# Designing a minibinder against a Hydrotalea DUF5606 protein

The target is a DUF5606 domain-containing protein from Hydrotalea sp.

Target sequence: MEYRKLIAISGMSGLFELAGSKTDGAIVRSLDDNITKFVSSRVHHFSHIESIEIFTVRENVNLVEVFKAMDKSSEVIPSEKDPKAILNYFKKVYPEMDFDRVYASDMKKMVRWYGIIKQNDIAIELPELSDSEEVATEG

Starting minibinder sequence: QNYYDENLSKEELVKLFYRMLREALKNRVPQIISYDIVEDFYKRYRGYFTVQDYLNFQYEVARRYRIAKLRRSQ

Computed backbone of the complex, before any changes:
Amino acid sequence: MEYRKLIAISGMSGLFELAGSKTDGAIVRSLDDNITKFVSSRVHHFSHIESIEIFTVRENVNLVEVFKAMDKSSEVIPSEKDPKAILNYFKKVYPEMDFDRVYASDMKKMVRWYGIIKQNDIAIELPELSDSEEVATEG
Amino acid sequence: QNYYDENLSKEELVKLFYRMLREALKNRVPQIISYDIVEDFYKRYRGYFTVQDYLNFQYEVARRYRIAKLRRSQ
């Protein structure tokens, strides 16, 4: 399972893998319980977590950079159910994060998603960029 | 400008997506706003695109902004 295939779905906890795709929704498999279900795209928003950007006090960073920092840290990963511990954790692990714009709910998701990623032995990495691919912009 | 048009091809809409993305990058539209644009585009043309297609559009936004970011830092 590759990092770039990880999907978040609005209103649903955890991470998913796409198993089937239609215009009105998708069949997804939960990485928490391996249950497969159909999820309507009319009701739910789908996103690759690879595309998620995190506010910092400087330029925004890709979520992958926060996960890499968590990998490098010796700090104990807090319970996703403890907002104060989560805040204190990220203040130590990624102090450049903009804590005025990154909400407690966002940080809770990061802790939960990190746990799923590690439990499933998913490498925290983005695909390599090819310089030749950036020139192919067509109107 | 109502683009509910059953005669538009999927290929024509893909070209429109890339035009919109190119203009967003040229005008330095914040990346988070470009994701809102992709979502609105997908919702407007929902019958043409699968969830996989939508996710691929998100990937293209992420990829192009990442390239643009690297160029500015060098």

Every structure and binding outcome described here comes from computation, not from experimental measurement.

## Helix 3 and the loop before it

The first variant puts aspartate in place of Ala62, in the binder's helix 3, and is predicted to impair binding. Alanine rests against the target's Ser51. Aspartate keeps that contact and adds a hydrogen bond, but brings a negative charge close to the target's Glu50, while the binder's Gln31, Tyr35 and Tyr59 each lose a contact. Repulsion probably outweighs the new bond, and the starting sequence remains the working design.

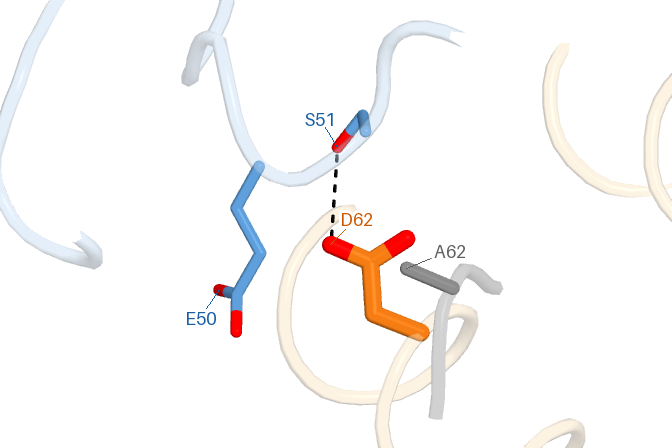
Aspartate in place of Ala62 beside the target's Glu50 and Ser51, with the old side chain gray, the new one orange and target residues blue. In every panel, a dashed line is a polar contact in that particular model; a bond that most other predictions lack is treated as absent in the text.

Methionine in place of Phe49, in the loop before helix 3, is predicted to diminish binding. Phenylalanine only grazes the target's Thr23, and the variant cannot be placed on the target with confidence, so its contacts offer no explanation.

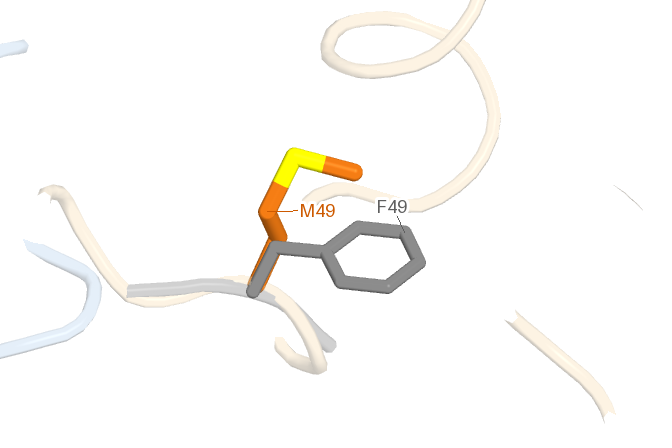
Methionine in place of Phe49, with no target residue near enough to draw.

With arginine in place of Lys69, in helix 3, predicted binding is about the same. Lysine forms a salt bridge with the target's Glu53 and a hydrogen bond to the backbone of its Asn60, whereas arginine merely brushes Glu53. The lysine's bonds therefore seem dispensable, at least while the charge is preserved. The working design keeps Lys69.

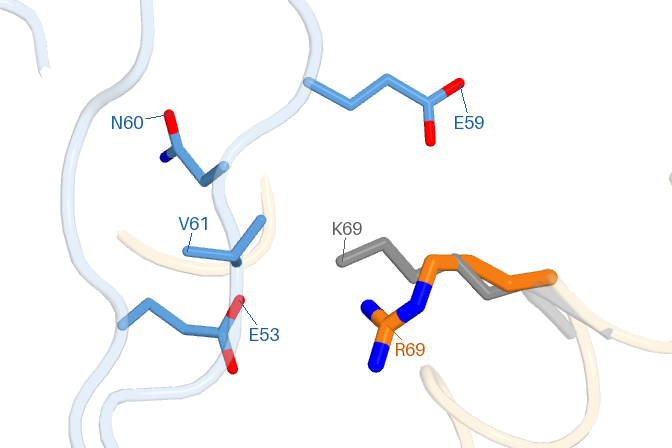
Arginine in place of Lys69, with the target's Glu53, Glu59, Asn60 and Val61.

Phenylalanine in place of Tyr54, also in helix 3, makes little difference to predicted binding. Removing the hydroxyl removes a hydrogen bond to the target's His45, but the ring still lies against that histidine. Ring packing appears to be the more useful part of this contact. The mutation is not carried forward.

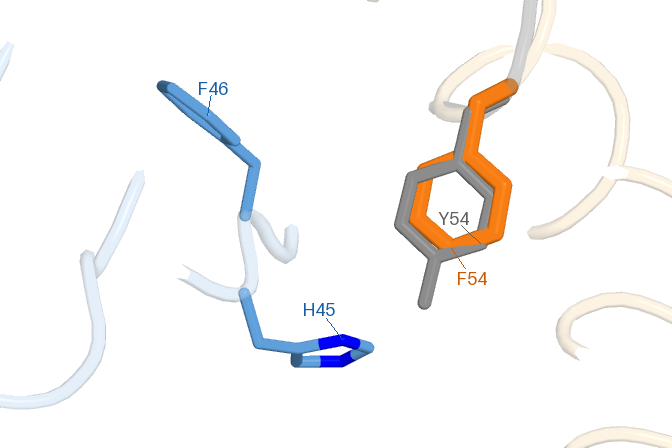
Phenylalanine in place of Tyr54, with the target's His45 and Phe46.

Back in the loop, valine in place of Phe49 is predicted to impair binding. As with methionine, the modelled complex is too uncertain to interpret. Since phenylalanine has so little contact with the target, its ring may instead support the binder's own loop.

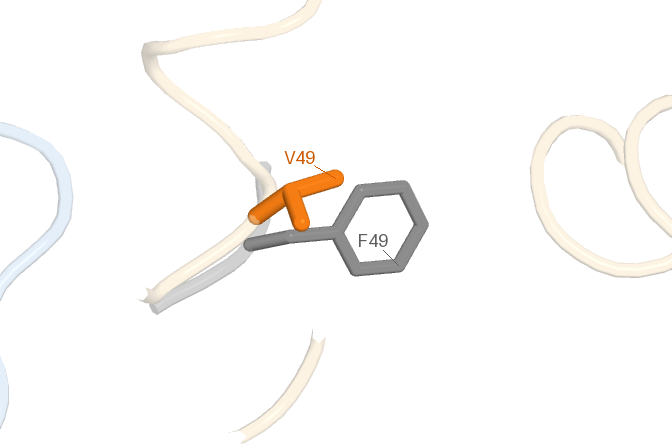
Valine in place of Phe49, with no target residue within drawing range.

## Around the target's acidic side chains

Leucine in place of Ala62 is predicted to boost binding greatly. Where alanine touches the target's Ser51, the longer leucine packs against its Glu50. Elsewhere, the binder's Ile32 gains contact with the target's Phe55, while the binder's Arg46 loses a hydrogen bond to Ser41 and its Tyr59 eases off Glu50. A glutamate has a nonpolar stem, and leucine plausibly covers it without the repulsion that aspartate brings. This variant becomes the working design.

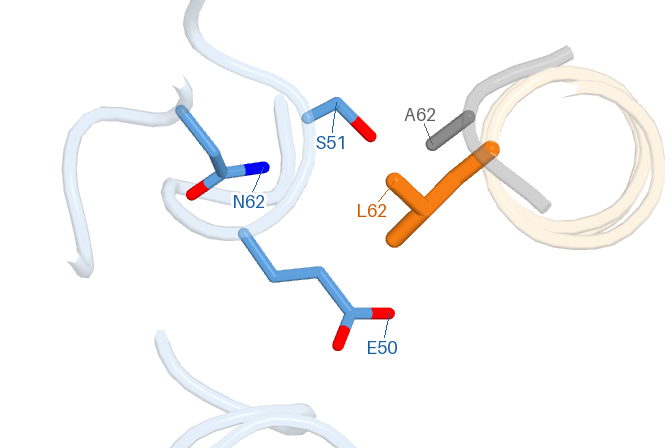
Leucine in place of Ala62, with the target's Glu50, Ser51 and Asn62.

One position along, lysine in place of Arg63 leaves predicted binding essentially unchanged. Arginine forms a salt bridge with the target's Glu133 in the starting complex, but in the working design it only skims Glu133 and Leu129. Lysine does the same and carries the same charge. Arg63 stays.

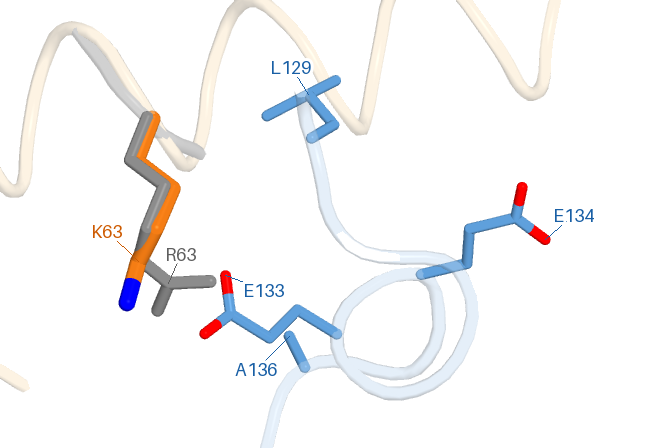
Lysine in place of Arg63, with the target's Leu129, Glu133, Glu134 and Ala136.

In helix 2, glutamate in place of Gln31 is predicted to diminish binding sharply. Neutral glutamine packs against the target's Glu53. Glutamate has nearly the same shape, but loses that packing and sets one negative charge beside another, making repulsion the likely cause.

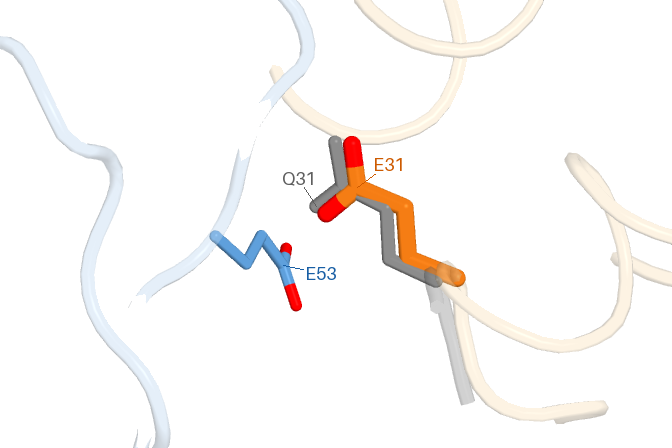
Glutamate in place of Gln31, beside the target's Glu53.

## The loop and helices 1 and 3

Leucine in place of Phe49 is predicted to impair binding severely. Both side chains make only glancing contact with the target's Thr23, but nearby the binder's Thr50 stops packing on the target's Ser21, and its Tyr54 stops packing on His45. Together with the methionine and valine variants, this suggests that the aromatic ring holds neighbouring binder residues in position, a job that hydrophobicity alone does not do.

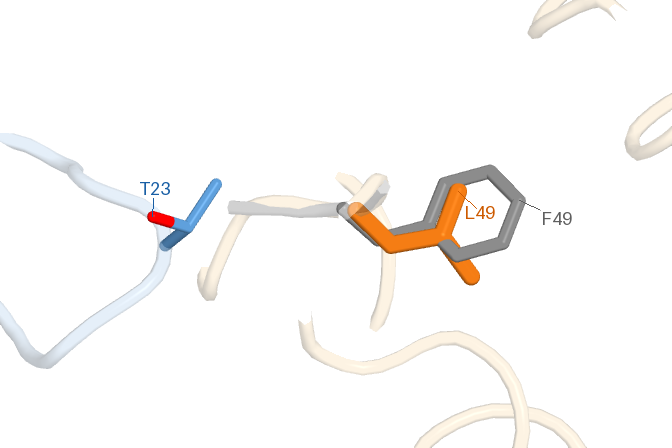
Leucine in place of Phe49, near the target's Thr23.

Aspartate in place of Arg63 is predicted to diminish binding. It retains the faint contact with the target's Leu129 but loses the one with Glu133, and new contacts from the binder's Tyr59 to the target's Arg4 and His48 do not compensate. Since lysine is tolerated here, the probable cause is the reversal of charge near an acidic stretch of the target.

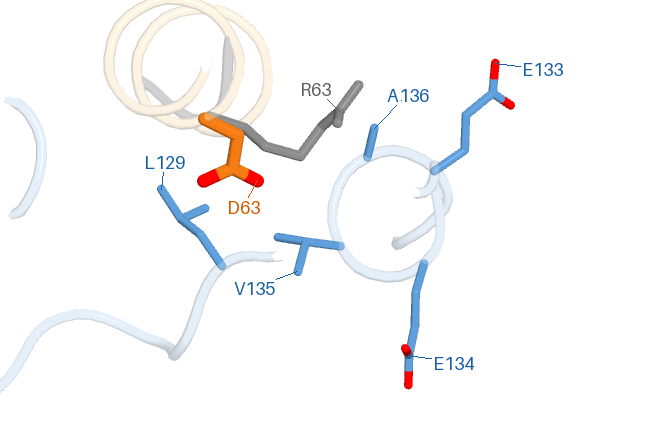
Aspartate in place of Arg63, with the target's Leu129 and Glu133 to Ala136.

Further along helix 3, tyrosine in place of Arg66 is predicted to impair binding markedly. Arginine lies against the target's Leu126 and Leu129 and donates a hydrogen bond to the backbone of its Pro127. Tyrosine keeps only the Leu129 contact. Its rigid ring apparently cannot replace a long, flexible chain with a polar tip.

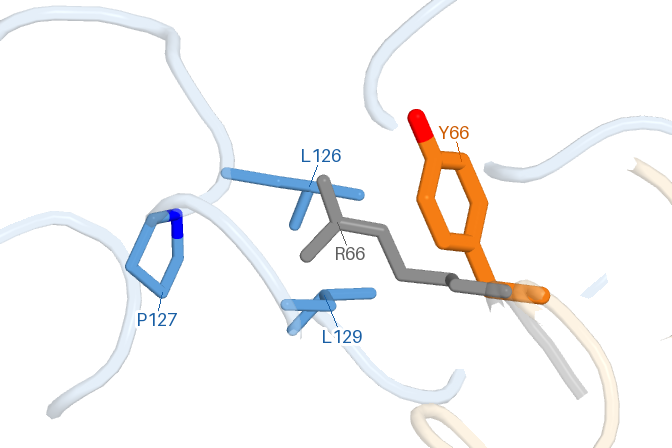
Tyrosine in place of Arg66, with the target's Leu126, Pro127 and Leu129.

Tryptophan in place of Arg19, in helix 1, is predicted to diminish binding. Neither residue makes a lasting contact with the target, so the contacts leave this result unexplained. Losing a positive charge or disturbing the binder's fold could each contribute.

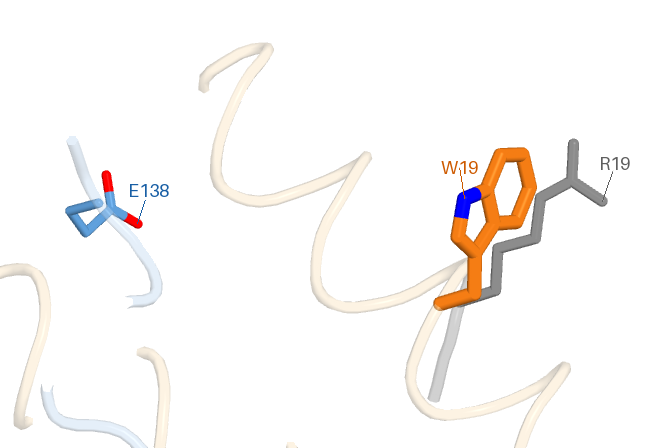
Tryptophan in place of Arg19, with the target's Glu138.

Phenylalanine in place of Leu62 is predicted to impair binding. The ring keeps leucine's contact with the target's Glu50 and also reaches its Ser51 and Leu126, and the binder's Gln58 now touches Ser51 too. More contact need not mean a better fit: the site seems to suit a medium, branched side chain better than either a small alanine or a bulky ring. Leu62 is retained.

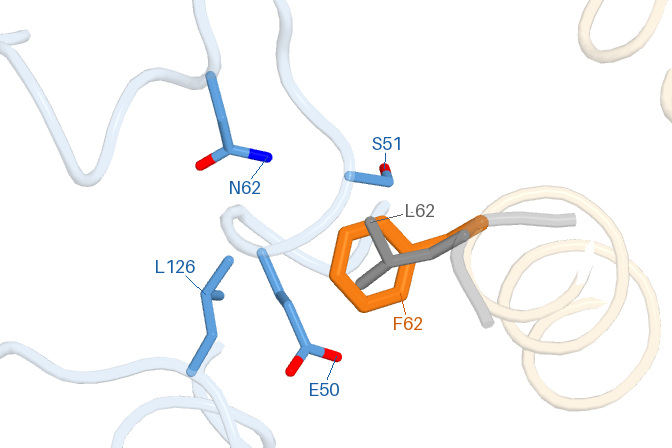
Phenylalanine in place of Leu62, with the target's Glu50, Ser51, Asn62 and Leu126.

Glutamine in place of Arg66 is predicted to diminish binding substantially. Like tyrosine, it touches the target's Leu129 but loses both the packing on Leu126 and the hydrogen bond to Pro127. Two quite different replacements thus give up the same contacts, which points to arginine's reach, and perhaps its charge, as the features that matter.

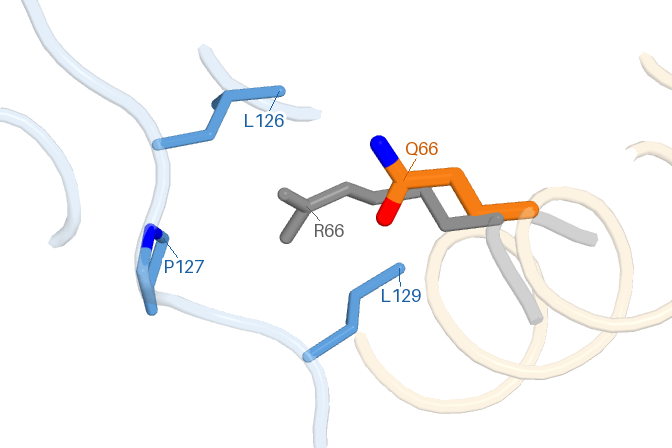
Glutamine in place of Arg66, with the target's Leu126, Pro127 and Leu129.

## Facing the target's Ser21 and His45 to Glu53

Asparagine in place of Thr50, in the loop leading into helix 3, is predicted to impair binding heavily. Both residues hydrogen-bond to the target's Ser21 and pack against its Ser21 and Lys22, and asparagine also touches Thr23. These contacts do not account for the loss. Threonine's branched shape may help set the binder's backbone where the helix begins.

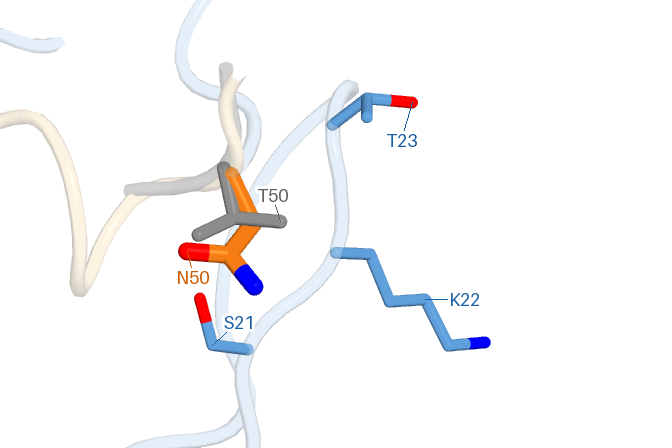
Asparagine in place of Thr50, with the target's Ser21, Lys22 and Thr23.

In helix 2, arginine in place of Tyr35 is predicted to diminish binding greatly. Tyrosine packs on the target's Ser51 and hydrogen-bonds to its backbone, whereas arginine finds no stable partner. The binder's Ile32 leaves the target's Phe55, and the binder's Val29 and Pro30 come against Glu53, with Pro30 also touching Ser51. The rearrangement suggests that the tyrosine ring helps seat this helix.

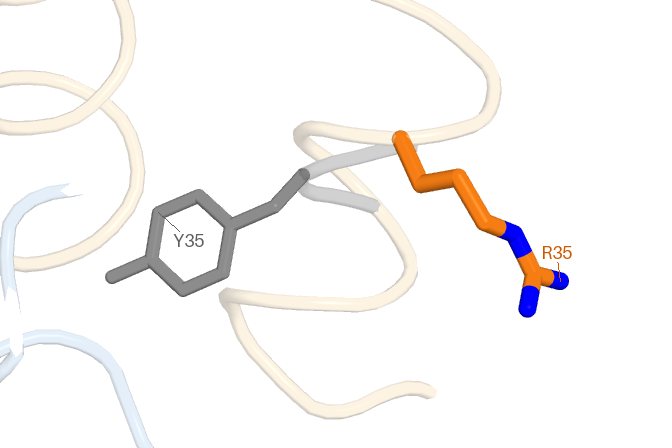
Arginine in place of Tyr35, with the old binder laid onto the new pose and no target residue close enough to draw.

Serine in place of Tyr59, in helix 3, is predicted to improve binding. In the working design, tyrosine scarcely reaches the target's Glu50. The much smaller serine forms hydrogen bonds to both His48 and Glu50 of the target, probably because a hydroxyl held close to the helix is better placed for them than one at the end of a ring. Ser59 joins Leu62 in the working design.

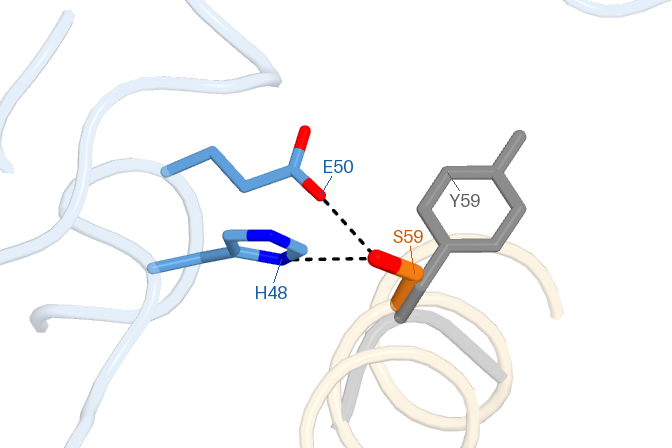
Serine in place of Tyr59, with the target's His48 and Glu50.

With arginine in place of Glu39, in helix 2, predicted binding holds roughly steady. Glutamate packs against the target's His45 and hydrogen-bonds to it, while arginine keeps only the packing. As with the binder's Tyr54, a hydrogen bond to this histidine seems to add little. The working design keeps Glu39.

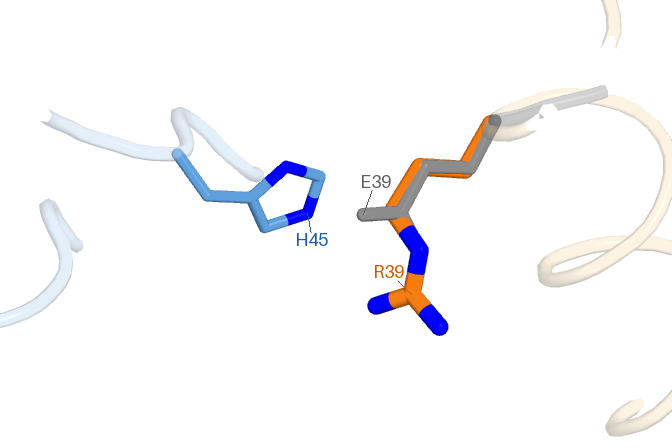
Arginine in place of Glu39, beside the target's His45.

Glutamate in place of Gln31, now alongside Ser59, is predicted to impair binding. This time glutamate preserves the packing on the target's Glu53, but the like charges remain close, and the binder's Gln58 stops packing on the target's Ser47. The penalty is smaller than before, yet its appearance in both backgrounds supports repulsion as the cause. Gln31 stays.

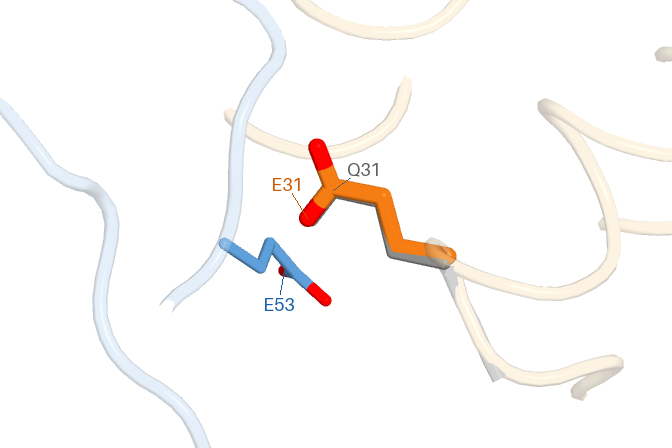
Glutamate in place of Gln31 in the Ser59 design, beside the target's Glu53.

## What the target asks of a binder

The best design carries two mutations, leucine in place of Ala62 and serine in place of Tyr59. It is predicted to bind far more strongly than the starting design, and its interface is modelled with confidence.

Final sequence: QNYYDENLSKEELVKLFYRMLREALKNRVPQIISYDIVEDFYKRYRGYFTVQDYLNFQSEVLRRYRIAKLRRSQ

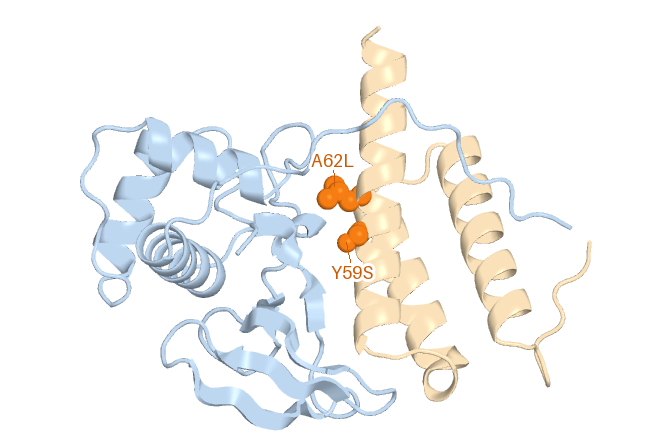
The final complex, with the target pale blue, the binder pale orange and the side chains that differ from the start as orange spheres.

Helix 3 carries most of the modelled interface. The binder's Val51 and Gln52 make backbone hydrogen bonds in the region of the target's Ser21 and Lys22, its Leu55 packs among the target's Ile7, Phe46, Ser47 and His48, and its Gln58 bonds to Ser47 and His48. No variant changes these binder residues, so their importance is inferred from structure alone.

Among the binder positions tested, the predictions favor a medium aliphatic side chain at 62, against the target's Glu50, and a small hydroxyl at 59, reaching its His48 and Glu50. They favor arginine at 66 for the target's Leu126, Pro127 and Leu129, tyrosine at 35 against its Ser51, and neutral glutamine at 31 beside its Glu53. In the binder's loop they favor keeping Phe49 and Thr50, possibly for structural reasons.

There is more latitude at binder positions 39 and 54, where packing on the target's His45 appears sufficient, and at 63 and 69, where lysine and arginine serve about equally. The predictions argue against acidic side chains at binder positions 31, 62 and 63, all near target glutamates, and against bulky rings at 19, 62 and 66.